User: A tyrosine on a loop just past a helix is the only aromatic residue at this site on a Micromonospora flavin reductase like domain-containing protein. What makes an antibody Fv bind there better?

Target: MTQRHAPLKPLWVCTADLLNWPCENAKLELVADYEHDRRHLAVDLTALMRQATDDLTRLYSEPPDPAEMHIRFLGWLRSVRNV

Starting Fv: VH: QVQLVQSGAEVKKPGASVKVSCKASGYTFTDYIMHWVRQAPGQGLEWVGWIIIDENGAFYAQKFRGRVTMTRDTSISTAYMELSRLRSDDTAVYYCARNLGKVADGPFAYWGRGTLVTVSS VL: QAVLTQPPSVSGAPGQRVTISCTGSSSNTGRKYPVHWYQQLPGTAPKLLIYGNNKRPSGVPDRFSGSKSGTSASLAITGLQAEDEADYYCQSYDYSYYAAVFGGGTQLTVL

The predicted pose of the binder on its target:
């Protein structure tokens, strides 16, 4: 059975493959989950990015790079087509 | 006066499981991360994984994924590490260790005395 | 995946200065990854010796010091004493794997 590719908080790695979330499979699941609500995908990912940034900032001695977090959570949305 | 008191030595056969305990005192157990580190005879230190006590969230070194489980019982301030499908090369002293502060990349300031696990036929 | 490389052994005469290197793989940036050092006497648990590259916890003599430049960290021991004969480990963090990483250890012989 294929496990859902969800974030393991507070590290924000994928529970299924241990890659940084969202992994490629998580992106596919998100596109499918938001098939009829694509406008809210960016809004929800922005909120998740902020939560992930807060979690990683509390967990480690150095905060994550904001540009890297933006690319990680939101950068891939520009290539998402309405399919 | 942070103290980490570990369970006693264990002798196991290959294929069995072992569960090592680490009882914490002298601090608020749920505020800190607990790490597990092992050392095979004559070898260096090897990080096994960690558990965020409050959230009961654990993360393991890749080598041990699928064979190790880290849990805790907050009512008795005790962390556990269980290693399954034991092999002879799992023979080691297993330490619990706590960071100096609350961040995960801080130093391991407090160590248990270690639990020797021997795996032999 | 980060690797911390230490010499397997170093030696020095009493009263001398020795250094133990800890070199990270190319994936590390200089200021991002604090390096910690531990002393392990035979038959005992490791003891925190230096943390955050260069900070000394209470009770550690000031003849122990640490430094870091780029991906390379160093533990220095001056006024070498017989009781310094031990194994020494550097330890840091791998952000890509969210994991603690130990160096292979350095056996210090005093003679």
């Amino acid at each position: 059975m294929t496990q859902r590719h969800a974030p393991l908080k507070p590290l924000w790695v994928c529970t299924a493959d241990l890659l940084n979330w969202p992994c490629e499979n998580a992106k596919l699941e998100l596109v499918a989950d938001y098939e009829h609500d694509r406008r809210h995908l960016a809004v929800d990912l922005t909120a998740l990015m902020r939560q992930a940034t807060d979690d990683l900032t509390r967990l480690y001695s150095e905060p994550p790079d904001p540009a890297e977090m933006h690319i990680r959570f939101l950068g891939w949305l520009r290539s998402v087509r309405n399919v | 006066q942070v103290q980490l008191v570990q369970s006693g030595a264990e002798v196991k056969k290959p294929g069995a499981s072992v569960k090592v305990s680490c009882k914490a005192s002298g601090y608020t157990f749920t505020d800190y991360i607990m790490h597990w580190v092992r050392q095979a005879p004559g070898q260096g230190l090897e990080w096994v994984g960690w558990i965020i006590i409050d959230e009961n969230g654990a993360f393991y070194a890749q080598k041990f994924r699928g064979r190790v489980t880290m849990t805790r019982d907050t009512s008795i301030s005790t962390a556990y590490m269980e290693l399954s499908r034991l092999r002879s090369d799992d023979t080691a002293v297993y330490y619990c260790a706590r960071n100096l502060g609350k961040v995960a990349d801080g130093p391991f300031a407090y160590w248990g005395r270690g639990t020797l696990v021997t795996v032999s036929s | 995946q980060a690797v911390l490389t230490q010499p397997p052994s170093v030696s020095g005469a009493p009263g001398q200065r020795v250094t133990i290197s800890c070199t990270g793989s190319s994936s590390n940036t200089g200021r991002k990854y604090p390096v910690h050092w531990y002393q392990q006497l035979p038959g005992t648990a490791p003891k925190l010796l230096i943390y955050g590259n260069n900070k000394r916890p209470s009770g550690v003599p000031d003849r122990f010091s640490g430094s870091k430049s780029g991906t390379s960290a160093s533990l220095a021991i001056t006024g070498l004493q017989a009781e310094d004969e031990a194994d020494y480990y550097c330890q840091s963090y791998d952000y890509s794997y969210y994991a603690a990483v130990f160096g292979g250890g350095t056996q210090l012989t005093v003679l």

Expert: Variants offer clues, though the structures and binding effects, however believable, are computed rather than measured. Numbering runs sequentially along each chain. The starting Fv has no reliable pose, so its residues' contacts are unknown.

User: I'm tempted to drop the variant with VH F59Y, VL Y93L and VL Y95N. Would I miss a better binder?

Expert: No, predicted binding is about the same. VH Tyr59 rests against target Leu11, Val13 and Leu18, VL Leu93 meets target Tyr60, and VL Asn95 makes no lasting contact. The start remains the best design so far.

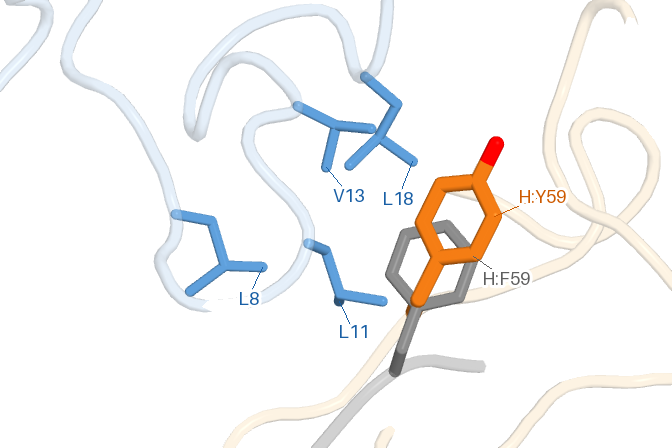
VH F59Y near target Leu8, Leu11, Val13 and Leu18, with the old side chain gray, the new one orange and the target blue. Throughout, dashed lines are the polar contacts of just the one model drawn; only those that persist from model to model count as bonds in the text.

User: I only have budget for improvements. Does VH V103D with VH D105E and VL Y98I qualify?

Expert: It doesn't; predicted binding goes down. No trustworthy pose emerges to show which mutation is responsible.

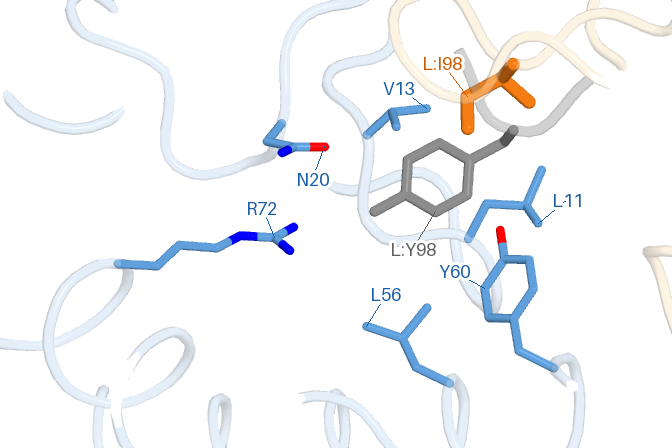
VL Y98I with target Leu11, Val13, Asn20 and Tyr60.

User: Does VH D105Q with VL Y93L and Y95N bind more tightly or more loosely than the start?

Expert: More loosely, in the prediction. Its placement is uncertain, so contacts cannot explain why.

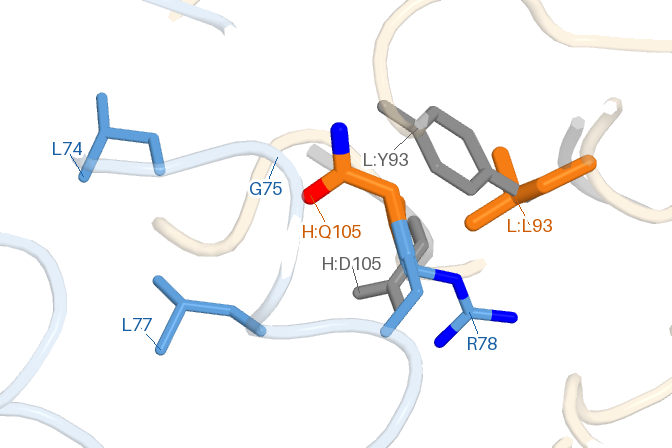
VH D105Q and VL Y93L near target Leu74, Leu77 and Arg78, with the old binder overlaid on the new pose.

User: What's the effect of VH W50E, VH D105V and VL K32H together?

Expert: Negative, as modelled. All three can alter charge, but their effects cannot be separated.

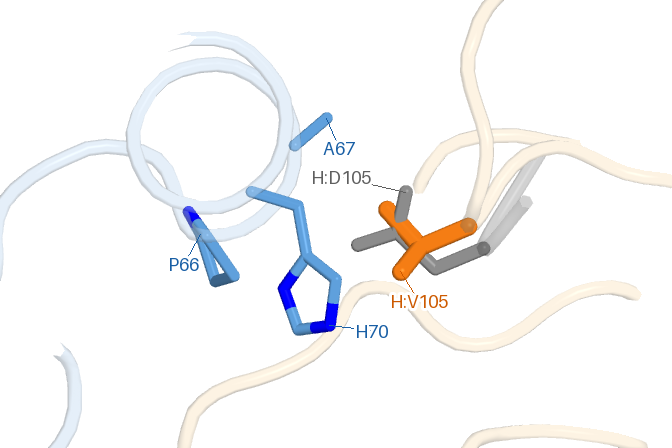
VH D105V near target Pro66, Ala67 and His70, with the old binder overlaid on the new pose.

User: Would dropping VL Y98F mean missing a better binder?

Expert: No, drop it; predicted binding declines. Only a hydroxyl is removed, which suggests a polar group is useful here, though the pose stays unresolved.

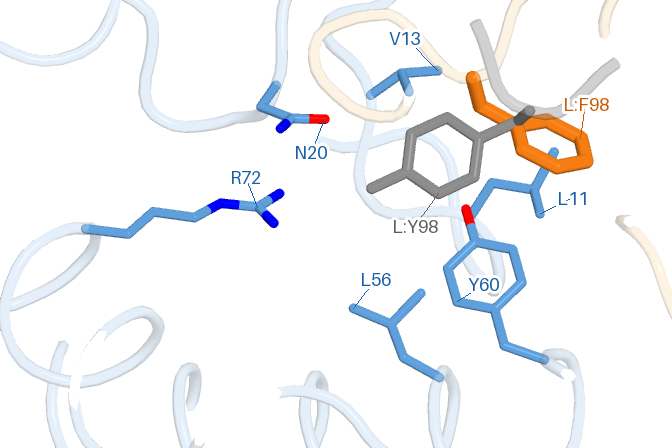
VL Y98F with target Leu11, Asn20 and Tyr60.

User: Does VH I52F earn a place in the budget?

Expert: It doesn't; computed binding falls. The ring may fit less well than isoleucine, but no dependable pose confirms that.

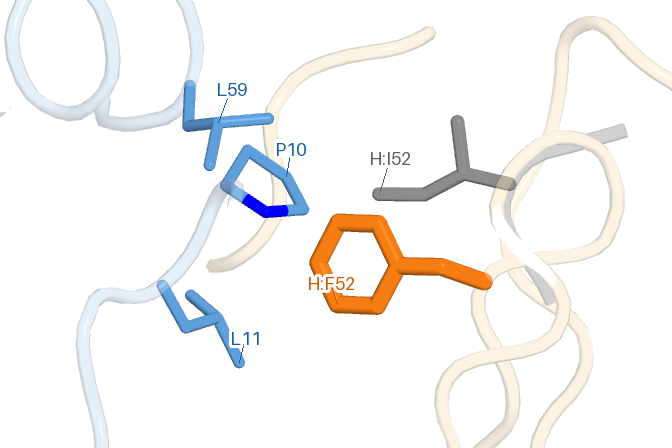
VH I52F with target Pro10, Leu11 and Leu59.

User: Is binding tighter or looser with VH N99S, VH V103D and VL Y98I?

Expert: Looser, by prediction, and again without a settled pose. Both variants pairing VH V103D with VL Y98I fare worse, but neither isolates a cause.

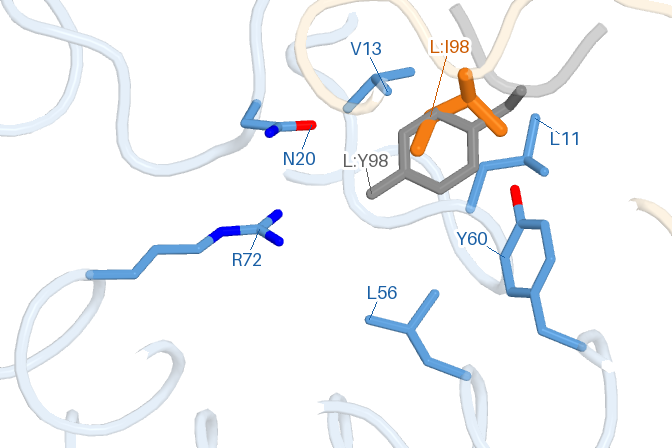
VL Y98I with target Val13, Leu56, Tyr60 and Arg72.

User: What does VL T29S do to binding?

Expert: Neutral, as predicted. VL Ser29 has no consistent target contact, so losing a methyl group probably matters little.

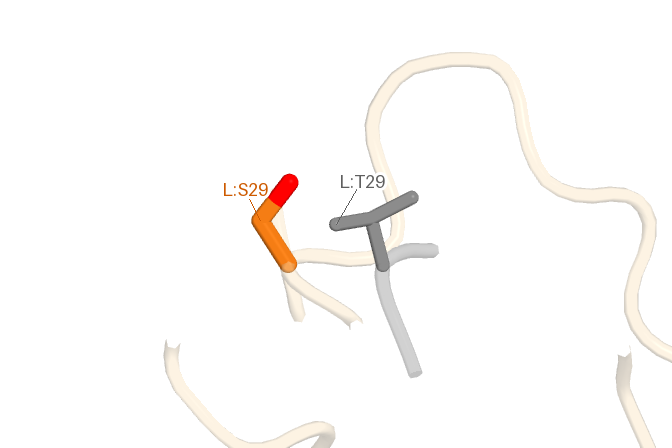
VL T29S, with no target residue close enough to draw.

User: Would I lose a better binder by skipping VH I52N?

Expert: No, expected binding declines. The pose is unclear, but with both an aromatic and a polar replacement faring worse, this position may prefer an aliphatic side chain.

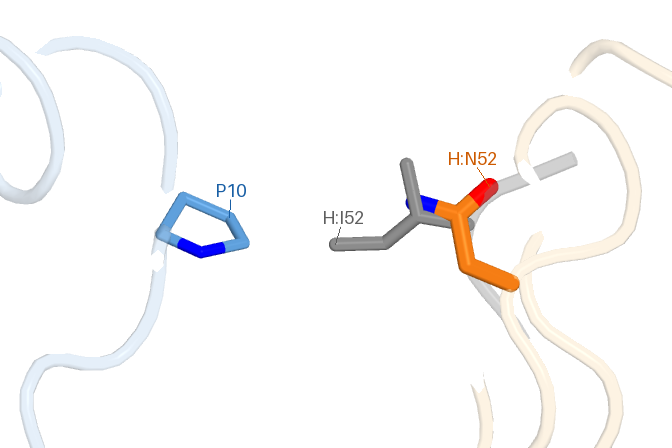
VH I52N with target Pro10.

User: Does VL P34K qualify for the budget?

Expert: It qualifies; predicted binding rises greatly, making this the best design so far. The Fv now has a defined pose, yet VL Lys34 holds no steady contact with the target, so its contacts don't explain the gain. Removing proline may let CDR-L1 take a more suitable shape.

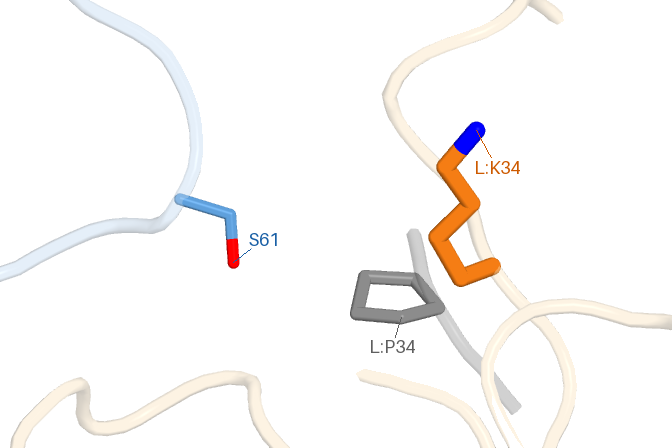
VL P34K with target Ser61.

User: On that background, do VH E55W, A58V and F59M together tighten or loosen binding?

Expert: Beforehand, VH Glu55 grazes target Pro10, VH Ala58 has no stable contact, and VH Phe59 lies against target Leu11 and Val13. The variant is predicted to bind more loosely.

VH Trp55 presses on target Pro10, VH Val58 brushes target Leu11, and VH Met59 keeps only that leucine. Target Leu59 gains VH Ile52 but loses its packing with VH Trp50 and Ala104, possibly a poor trade.

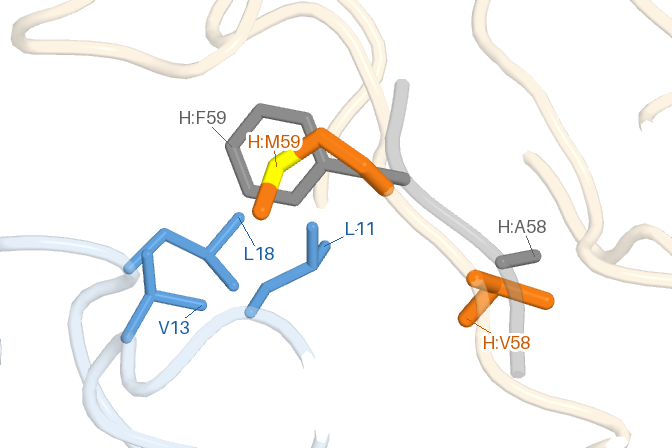
VH F59M and A58V with target Leu11, Val13 and Leu18.

User: Briefly, what's the effect of VH W50L?

Expert: VH Trp50, in CDR-H2, spans target Leu11 and Leu59. The predicted effect is strongly negative, and the defined pose disappears. The broad indole probably bridges two stretches of the target that leucine is too small to join.

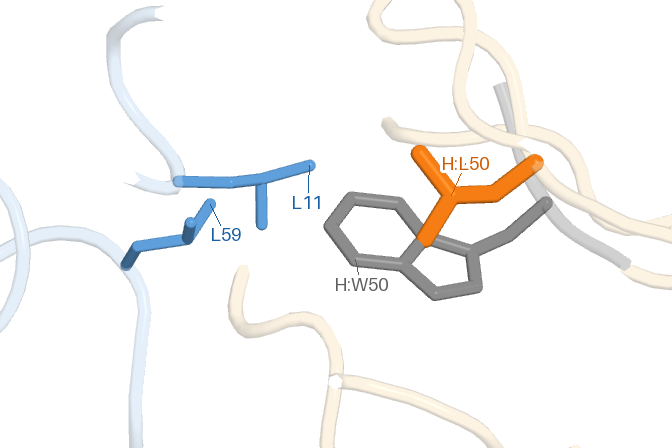
VH W50L with target Leu11 and Leu59.

User: I'm tempted to drop VH V103G with VL K32R and Y93F. Would I miss an improvement?

Expert: VH Val103 sits against target Leu59 and Tyr60, VL Lys32 skims target Glu62, and VL Tyr93 both touches and hydrogen-bonds to target Tyr60. You can drop it; predicted binding declines.

VH Gly103 only grazes target Leu59, Tyr60 and Ser61, and VH Ala104 loses its packing on that leucine. VL Arg32 brushes target Tyr60, Glu62 and Pro64, while VL Phe93 keeps the ring contact without the hydrogen bond. Thinner CDR-H3 packing is a plausible cause, though it isn't isolated.

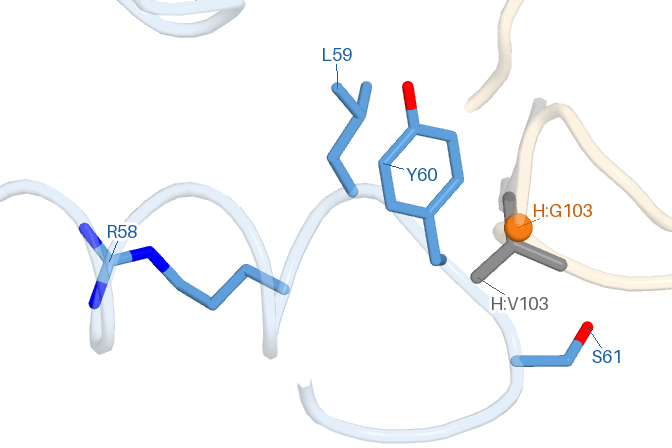
VH V103G with target Arg58, Leu59, Tyr60 and Ser61.

User: Is VH G57V worth the budget?

Expert: VH Gly57, in CDR-H2, makes no lasting target contact. The mutation qualifies; predicted binding goes up, and it joins VL P34K in the best design so far. VH Val57 reaches target Leu8, probably burying nonpolar surface that glycine leaves uncovered.

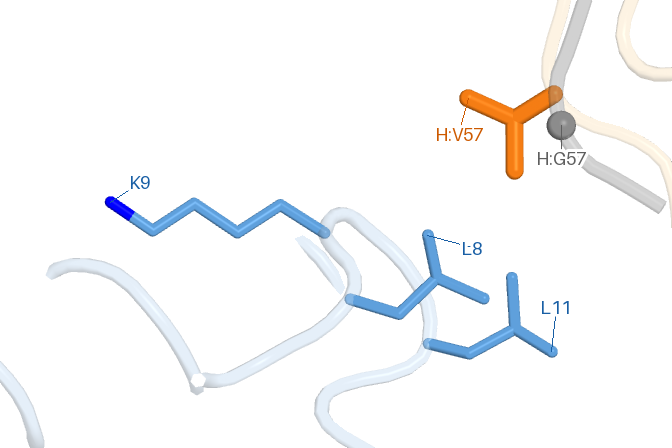
VH G57V with target Leu8, Lys9 and Leu11.

User: Does VL Y93D bind more tightly or more loosely than that design?

Expert: VL Tyr93, in CDR-L3, leans on target Tyr60 and hydrogen-bonds to it. The variant is predicted to bind about as well, and isn't carried forward.

VL Asp93 has no steady target partner, but new packing may compensate: VH Ile52 with target Leu59, VL Arg31 with target Pro64, and VL Tyr98 with target Tyr60.

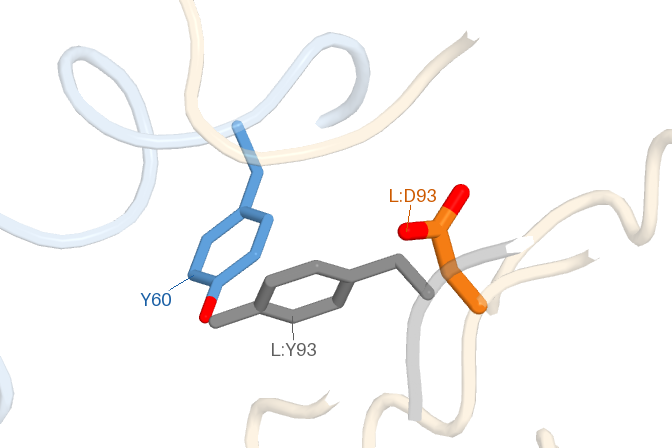
VL Y93D with target Tyr60.

User: In short, what's the effect of VH D105P?

Expert: VH Asp105, in CDR-H3, nestles against target Tyr60 and Ser61, hydrogen-bonding to the serine's side chain and backbone. The computed effect is strongly negative, leaving no reliable pose. Proline's side chain cannot make those bonds, and its ring may also distort the loop.

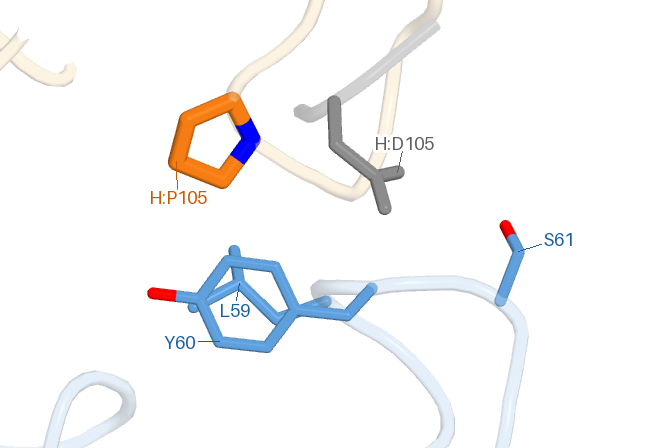
VH D105P with target Leu59, Tyr60 and Ser61.

User: If I drop VH F59L with VL K32R and Y98H, do I miss a better binder?

Expert: At this stage VH Phe59 contacts target Leu11, and VL Lys32 skims target Glu62. VL Tyr98 covers target Leu11 and Val13 and hydrogen-bonds to target Asn20. Yes, keep it; predicted binding improves, and all three mutations carry forward.

VH Leu59 retains target Leu11, and VL Arg32 lightly touches target Tyr60, Glu62, Pro63 and Pro64. VL His98 fits against target Leu11 and Tyr60, hydrogen-bonding to the tyrosine. That bond may help, but no single mutation can take the credit.

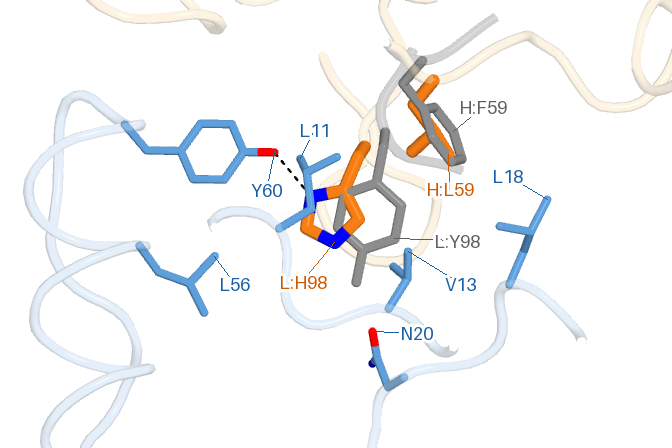
VL Y98H and VH F59L with target Leu11, Val13, Asn20 and Tyr60.

User: Which design is best overall?

Expert: The one carrying VH G57V and F59L with VL K32R, P34K and Y98H, which is predicted to bind far better than the start.

Its sequence: VH: QVQLVQSGAEVKKPGASVKVSCKASGYTFTDYIMHWVRQAPGQGLEWVGWIIIDENVALYAQKFRGRVTMTRDTSISTAYMELSRLRSDDTAVYYCARNLGKVADGPFAYWGRGTLVTVSS VL: QAVLTQPPSVSGAPGQRVTISCTGSSSNTGRRYKVHWYQQLPGTAPKLLIYGNNKRPSGVPDRFSGSKSGTSASLAITGLQAEDEADYYCQSYDYSYHAAVFGGGTQLTVL

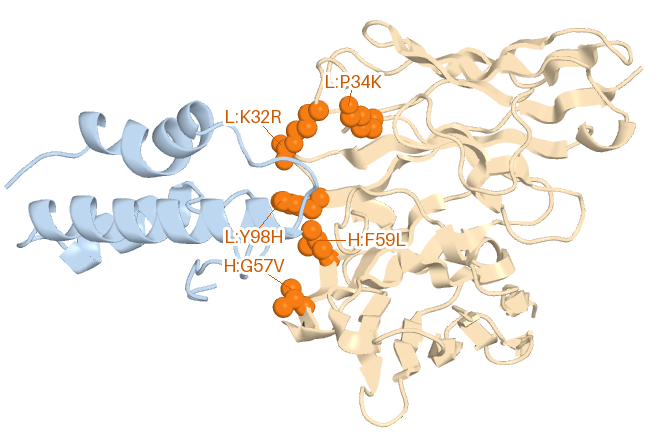
The final complex, with the target pale blue, the binder pale orange and side chains that differ from the start as orange spheres.

User: So what does this target want from a binder?

Expert: The predictions favor surrounding target Leu59, Tyr60 and Ser61. In CDR-H3, VH Val103 and Ala104 supply compact nonpolar packing, with a backbone hydrogen bond from the alanine to target Leu59, while the VH Asp105 carboxylate holds the serine. VL Tyr93, Tyr95 and His98 gather around target Tyr60. A ring that can hydrogen-bond seems to suit VL position 98, whereas VL Tyr93 is replaceable.

They also favor hydrophobic cover for target Leu8, Pro10 and Leu11: a large aromatic at VH position 50 and aliphatic side chains at VH positions 52, 57 and 59. They argue against shrinking VH Trp50, putting phenylalanine or asparagine at VH position 52, and having proline at VH position 105 or at VL position 34, where lysine fares far better.